# Reading the interface between a minibinder and an ester cyclase

The starting design is a 73-residue helical minibinder that rests its first and third helices against an ester cyclase from Defluviimonas. Every structure here is a model, and each verdict on whether a mutation strengthens binding, weakens it or leaves it alone comes from computation, not measurement.

Target sequence: MTDTQLTDLVARFETAVNGHDAALATDLFSPGFVDHAPWPGHTPDAAGFTAGLAEMTEAFPDFRVEVLQTVAQGNMVTWRFAVSGSQLGSFMGAPATGKTFNIEAVDILRIEDGRIAEHWGVMDSATMMEQLGL

Starting design: GMTPAEKKMRRIIERFAKILFEGLLIENPGMSEEEAEEIIKRAYERFEEEGLQKLEVFPAAYALYEIVKEFAQ

Predicted structure:
Amino acid sequence: MTDTQLTDLVARFETAVNGHDAALATDLFSPGFVDHAPWPGHTPDAAGFTAGLAEMTEAFPDFRVEVLQTVAQGNMVTWRFAVSGSQLGSFMGAPATGKTFNIEAVDILRIEDGRIAEHWGVMDSATMMEQLGL
Amino acid sequence: GMTPAEKKMRRIIERFAKILFEGLLIENPGMSEEEAEEIIKRAYERFEEEGLQKLEVFPAAYALYEIVKEFAQ
């Protein structure tokens, strides 16, 4: 990947997720996209990602991401990013508290024609649970 | 005995179960505390029987919540 392609991918990811925009989020992915780390209860594809984003948006209307660091080799991209939100809705059966979280996550992505073809990822969900008082 | 990681997961999920108990009472105003406690107990027992404590934190918490929803209906 070129530096321009990587910068474009990052901008598209942040715009789609931070805009909470299902159409833009769908456009991040190649037609055969496979998610190896889908949000719990969701399908391992683009539809599952956008459904998970909608679910997170209901719980955390201010949900946002910020890419902090990228590493690329060939068509593989790894990025470290911040994730934040305020629990203004119900989350996994837990009533809204107004508490905030701010954690880090890492994605590993395989890129095909400027789109995400595969995703692996981890997030610091234990810290998120603690910050939210869960 | 349990490893440090297993003890940490247990503490996280037990705390979350208490929050789900409160969530049941809020979402079901006619439900008694005894009814909510029984639902949480049954859900936690099934959670452990299925080995779901071996999952990562969010999948585990989500799985417990899904069992609680099932038993609340």
């Amino acid at each position: 990947m070129t530096d321009t392609q990587l910068t474009d991918l990052v901008a598209r990811f942040e715009t789609a997720v931070n805009g909470h925009d299902a159409a833009l989020a769908t456009d991040l992915f190649s037609p055969g996209f496979v998610d190896h780390a889908p949000w719990p209860g969701h399908t391992p594809d683009a539809a599952g990602f956008t459904a998970g984003l909608a679910e997170m948006t209901e719980a955390f209307p201010d949900f946002r991401v910020e890419v902090l660091q990228t590493v690329a080799q060939g068509n593989m991209v790894t990025w470290r990013f911040a994730v934040s939100g305020s629990q203004l809705g119900s989350f996994m059966g837990a009533p809204a508290t107004g508490k905030t979280f701010n954690i880090e996550a890492v994605d590993i992505l395989r890129i095909e024609d400027g789109r995400i073809a595969e995703h692996w990822g981890v997030m610091d969900s234990a810290t998120m649970m603690e910050q939210l008082g869960l | 005995g349990m490893t440090p990681a297993e003890k940490k997961m247990r503490r996280i999920i037990e705390r979350f179960a208490k929050i789900l108990f409160e969530g049941l009472l809020i979402e079901n105003p006619g439900m008694s505390e005894e009814e909510a406690e029984e639902i949480i107990k049954r859900a936690y027992e099934r959670f452990e029987e299925e080995g779901l404590q071996k999952l990562e934190v969010f999948p585990a918490a989500y799985a417990l919540y899904e069992i609680v929803k099932e038993f609340a209906q």

On binder helix 1, Ile12, Arg15 and Phe16 cover the target's C-terminal stretch from Ala126 to Leu134, while Ile19, Leu20 and Ile26 follow the target loop from Gly93 to Pro95. On helix 3, Phe58 sits among the target's Trp39, Phe91 and several methionines, and Pro59 and Tyr62 meet target Pro40. Target Met92 lies between the two helices, touched by binder Phe16, Phe58, Ala61, Tyr62 and Tyr65.

Each variant is built on, and compared with, the best design so far, called the template.

## Helix 3 and the target's Met92 loop

Q: What does Phe58Met+Pro59Ile do to the starting design?

A: It is expected to hurt badly, and no reliable binding pose emerges. Methionine replaces a rigid ring in the target's Trp39 and Phe91 patch with a flexible chain, while isoleucine replaces the proline lying against target Pro40. Either could disturb the fit.

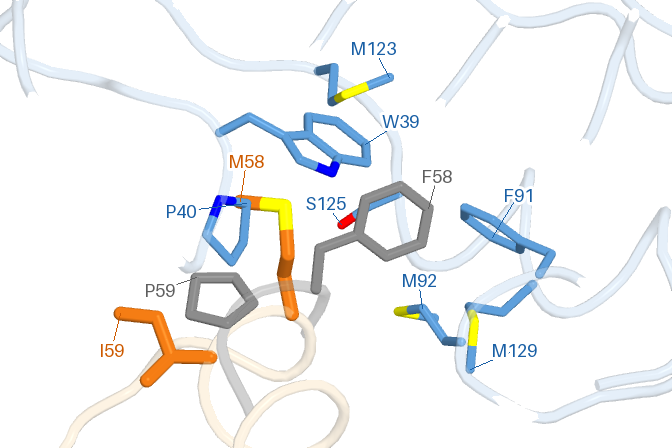
Phe58Met+Pro59Ile laid onto the template's pose near target Trp39, Pro40 and Phe91, with old side chains gray, new ones orange and target residues blue. Throughout, dashed lines are the polar contacts of just the one model drawn; only those that persist from model to model count as bonds in the text.

Q: How does Gly23Ile+Glu27His, on helix 1, fare?

A: A large loss is expected, with the binder's placement left uncertain. Binder Gly23 and Glu27 only graze the target loop around Gly93. Glycine may permit a close approach that a bulky side chain blocks, although the histidine could also be responsible.

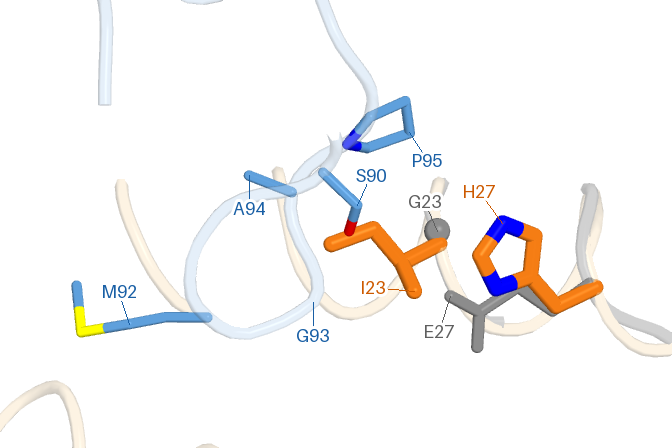
Gly23Ile+Glu27His laid onto the template's pose beside target Ser90, Gly93 and Pro95.

Q: What about Arg15Ala+Tyr62Val+Tyr65Leu?

A: This variant is expected to hurt severely, and it finds no convincing pose. In the template, Arg15 lies against target Gly133 and Leu134, and both tyrosines touch target Met92. All three replacements are smaller, so they plausibly leave that surface uncovered.

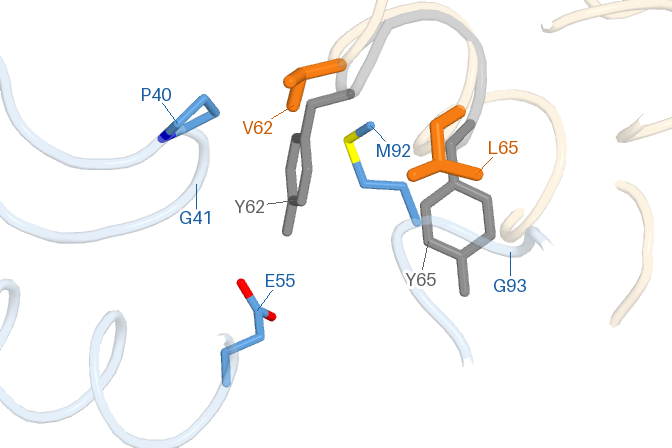
Tyr62Val+Tyr65Leu laid onto the template's pose near target Pro40, Met92 and Gly93.

Q: Does Gly23Trp+Phe58Met help or hurt?

A: It is expected to hurt a great deal. Tryptophan adds bulk where glycine skims target Gly93 and Pro95, and methionine removes the ring beside target Phe91. Without a dependable pose, crowding and looser packing both remain guesses.

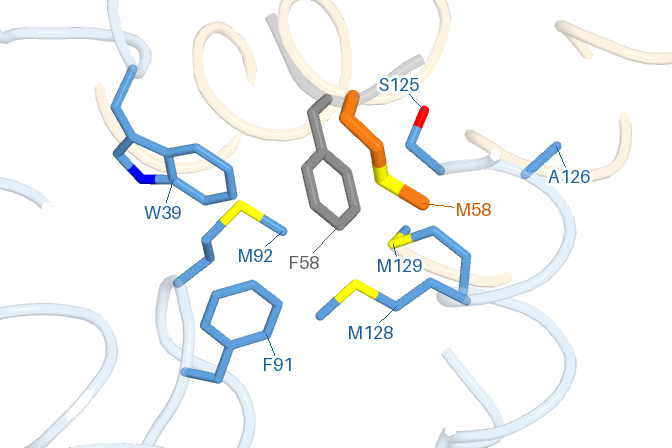
Phe58Met laid onto the template's pose among target Trp39, Phe91, Met92 and Met129.

Q: And Phe58Met+Tyr65Gln?

A: The pair is expected to hurt heavily, leaving no trustworthy complex. Besides the change at binder position 58, a polar amide replaces the ring covering target Met92 and Gly93. Met58 keeps appearing in poor variants, but never alone, so its own cost is unknown.

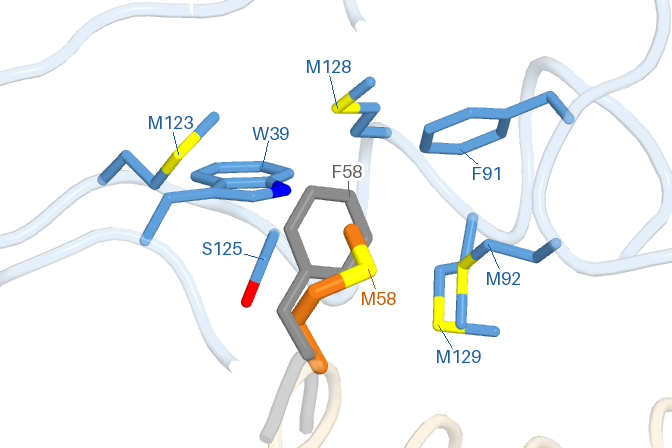
Phe58Met with target Trp39, Phe91, Met92 and Met129.

Q: What follows from Leu20Pro+Tyr62Trp+Tyr65His?

A: Predicted binding suffers greatly, and the binder cannot be placed with confidence. Binder Leu20 rests on target Gly93, and proline, lacking a backbone NH, may distort the helix there. The other mutations reshape the rings flanking target Met92.

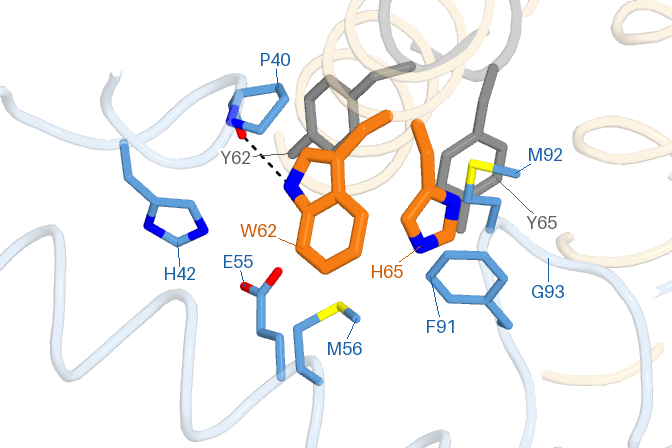
Tyr62Trp+Tyr65His near target Pro40, Glu55, Met92 and Gly93.

Q: How does Phe16Tyr+Leu20Trp compare with the template?

A: It is expected to hurt. Binder Tyr16 keeps target Met129 and Leu134 but loses Met92, perhaps because its hydroxyl suits that nonpolar spot poorly. Binder Trp20 stays on target Gly93 and hydrogen-bonds to the Met92 backbone. Other hydrogen bonds appear too, yet binder Ile19, Ile26 and Val57 each lose packing. New hydrogen bonds need not mean a better design.

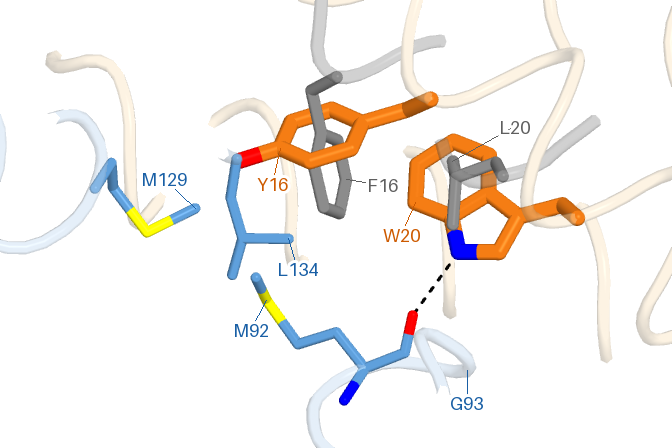
Phe16Tyr+Leu20Trp with target Met92, Gly93, Met129 and Leu134.

Q: What is the effect of Phe58Arg+Ala61Glu?

A: These mutations are expected to hurt sharply, and no credible pose remains. Both original residues touch target Met92 in largely hydrophobic surroundings. Charged groups there would probably give up water without finding partners to compensate.

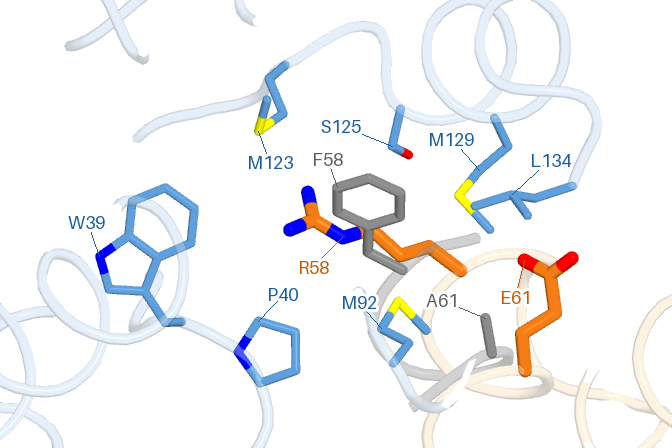
Phe58Arg+Ala61Glu near target Trp39, Met92 and Met129.

## Along the target's C-terminal helix

Q: What happens with Lys8Arg+Phe58Leu?

A: It is expected to help greatly, and becomes the template. Binder Lys8 has no steady contact, whereas Arg8 lies against target Ala126, hydrogen-bonds to Thr127 and forms a salt bridge with Glu130, which binder Ile12 now touches too. Leu58 keeps target Trp39, Phe91 and Ser125 but gives up the methionines. Arginine's broad, charged tip offers a likely explanation, though the two mutations are not tested separately.

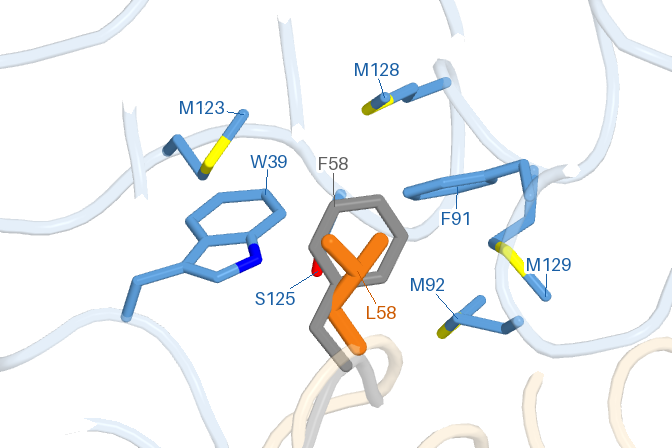
Phe58Leu with target Trp39, Phe91, Ser125 and nearby methionines.

Q: With Arg8 and Leu58 in place, what does Ile12Leu+Arg15Gln+Ile26Lys do?

A: It is expected to hurt badly, and the pose becomes unreliable. Binder Ile12 fits against target Ala126, Met129 and Glu130, where differently branched leucine may sit less well. The variant also alters binder Arg15, on target Leu134, and Ile26, which brushes target Pro95.

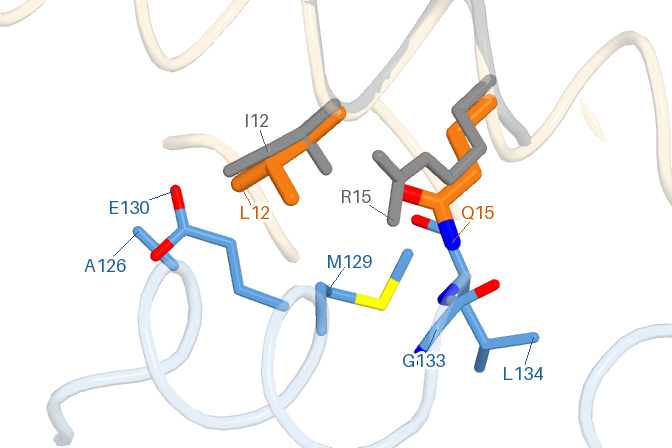
Ile12Leu+Arg15Gln laid onto the template's pose by target Ala126, Met129, Glu130 and Leu134.

Q: How does Ile19Leu+Val57Lys turn out?

A: Expect this pair to hurt substantially. Binder Leu19 retains target Ala94 and Leu134, while Lys57 retains target Ala126 and Met129 but loses Ser125. Although binder Arg15 and Ile26 gain contacts, Arg8 loses its hydrogen bond to target Thr127, and both Arg8 and Ile12 leave target Ala126. That looser hold on the target helix may explain the result.

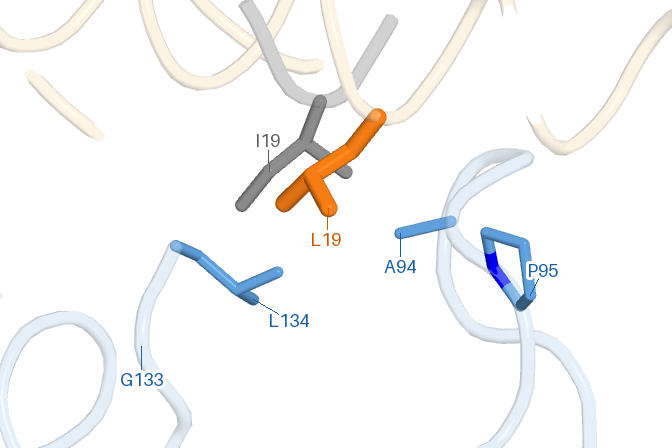
Ile19Leu beside target Ala94, Pro95, Gly133 and Leu134.

Q: What about Ile12Val+Leu58Val?

A: A steep drop in binding is expected, with no secure pose. Both side chains stay hydrophobic but shorten, so they may fall short of target Met129 from position 12, and of target Trp39 and Phe91 from position 58.

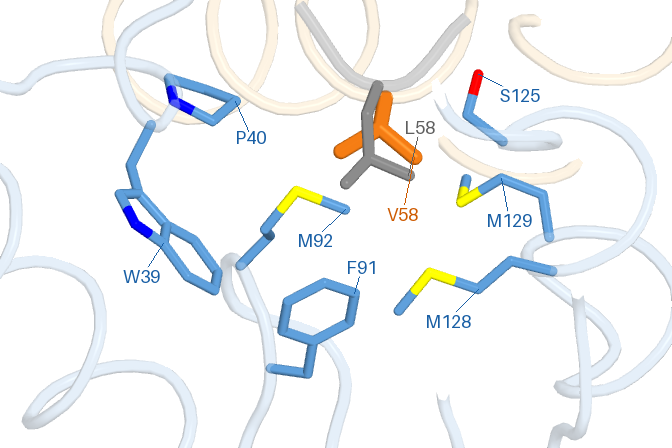
Leu58Val among target Trp39, Phe91, Ser125 and Met129.

## The interface rim and its neighbours

Q: Does Gly1Ser+Met9Ala help or hurt?

A: It is expected to help, and both mutations join the template. Neither binder position touches the target steadily, before or after, although binder Ile26 regains target Pro95. Alanine favors helices and might steady helix 1, but the contacts do not really explain the gain.

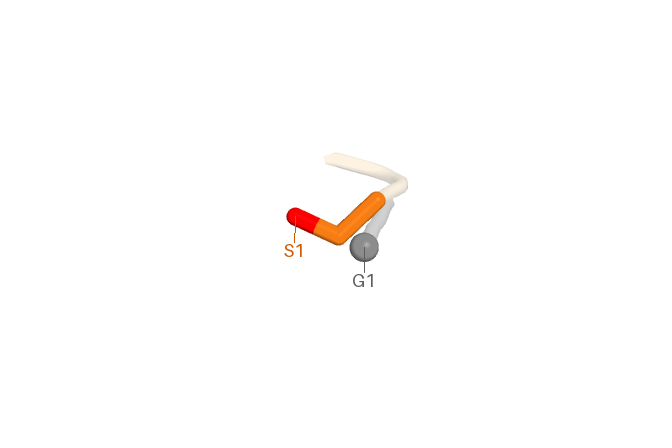
Gly1Ser, with no target residue close enough to be drawn.

Q: What does Pro59Asn do by itself?

A: This mutation is expected to help and is carried forward. Asparagine touches target Pro40 as proline does, and nearby binder Glu56 gains a hydrogen bond to target Ser125. Removing the proline ring may let the start of helix 3 settle differently, though the earlier Ile59 variant cautions against assuming that any replacement will do.

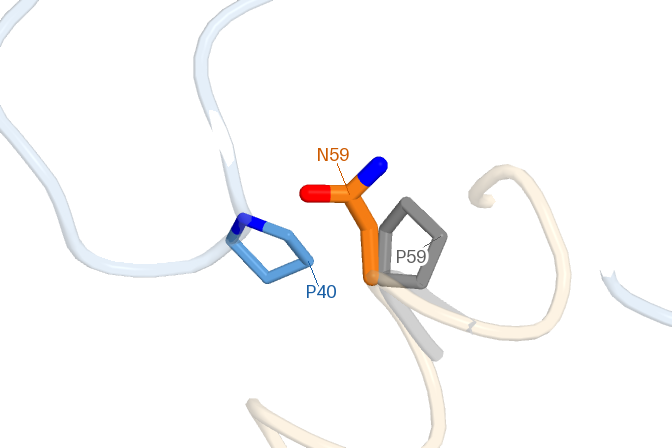
Pro59Asn beside target Pro40.

Q: How does Glu27Lys+Leu58Ile+Tyr65Gly fare?

A: The combination is expected to hurt. Binder position 27 still only grazes the target. In this template Leu58 reaches target Trp39, Phe91 and Met129, all of which Ile58 loses while keeping Pro40, Met92 and Ser125. Binder Gly65 loses target Gly93 and scarcely reaches Met92. Thinner hydrophobic packing is the likely cost.

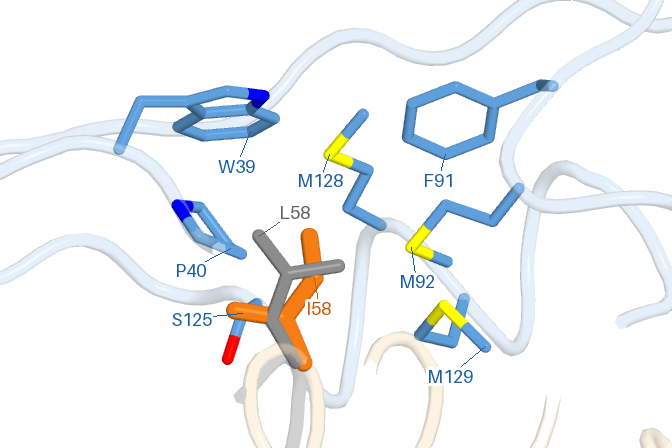
Leu58Ile with target Trp39, Pro40, Phe91, Met92 and Met129.

Q: What is the effect of Glu22Ala?

A: It is expected to hurt severely. Neither side chain has a steady target contact here, yet the binder shifts: Ile26 leaves target Pro95, Leu58 leaves target Trp39, and Tyr62 leaves target Gly41. The contacts do not show why this helix 1 mutation moves the binder.

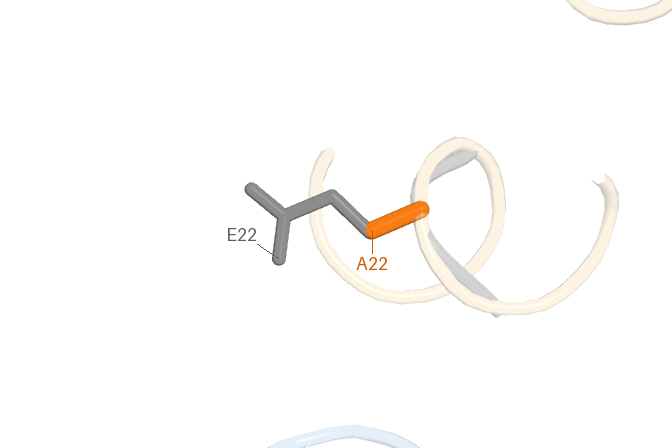
Glu22Ala, with the old binder laid onto the new pose and no target residue near enough to draw.

Q: And Glu14Lys+Ile19Ala+Glu38Arg?

A: Together they are expected to help, and all three are kept. Binder Ala19 holds target Ala94 but loses Leu134, and binder Phe16 now reaches Ala94, perhaps using the freed space. Binder Leu58 loses target Pro40 and Met92, and Asn59 also leaves Pro40. Binder positions 14 and 38 reverse charge with no steady target contact before or after, so the source of the gain is unresolved.

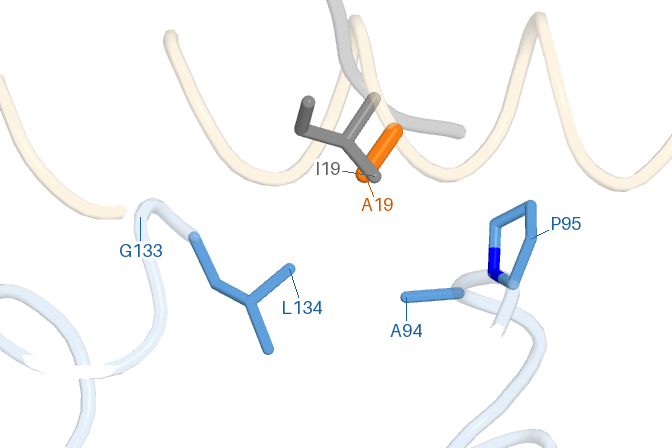
Ile19Ala beside target Ala94, Pro95, Gly133 and Leu134.

## The interface as a whole

That variant is the best overall, with far better predicted binding than the start and a confidently modelled interface. It carries Gly1Ser+Lys8Arg+Met9Ala+Glu14Lys+Ile19Ala+Glu38Arg+Phe58Leu+Pro59Asn.

Final design: SMTPAEKRARRIIKRFAKALFEGLLIENPGMSEEEAERIIKRAYERFEEEGLQKLEVLNAAYALYEIVKEFAQ

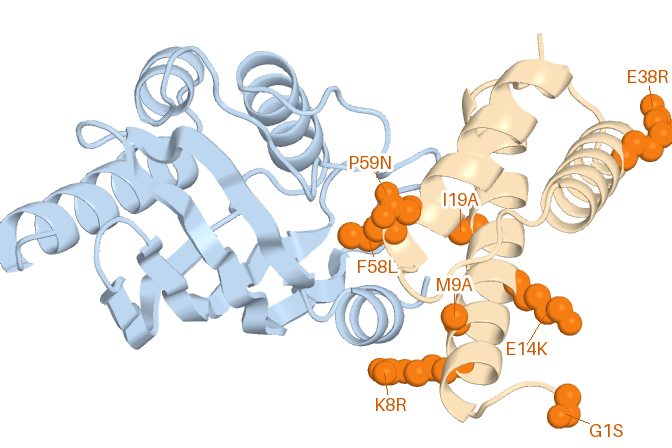
The final complex, with the target pale blue, the binder pale orange and side chains that differ from the start as orange spheres.

The predictions favor a hydrophobic centre with polar contacts at its edge. Binder Phe16, Tyr62 and Tyr65 place rings around target Met92, alongside small Ala61, while binder Ile12, Val57 and Leu58 cover target Met129 and its surroundings. Position 58 appears to need a sizeable nonpolar side chain that reaches target Phe91, with leucine in the best design.

At the edge, the favored binder has Arg8 for target Thr127 and Glu130, Arg15 along target Leu134, and Glu56 hydrogen-bonded to target Ser125. Asparagine is preferred to proline at binder position 59, glutamate is strongly preferred to alanine at 22, and alanine suffices at 19.

The warnings are less certain, because they come from combined mutations. On the binder, the predictions disfavor charges at 57, 58 and 61, methionine or beta-branched residues at 58, bulk at 23, proline at 20, and replacing Ile12 or the rings that surround target Met92.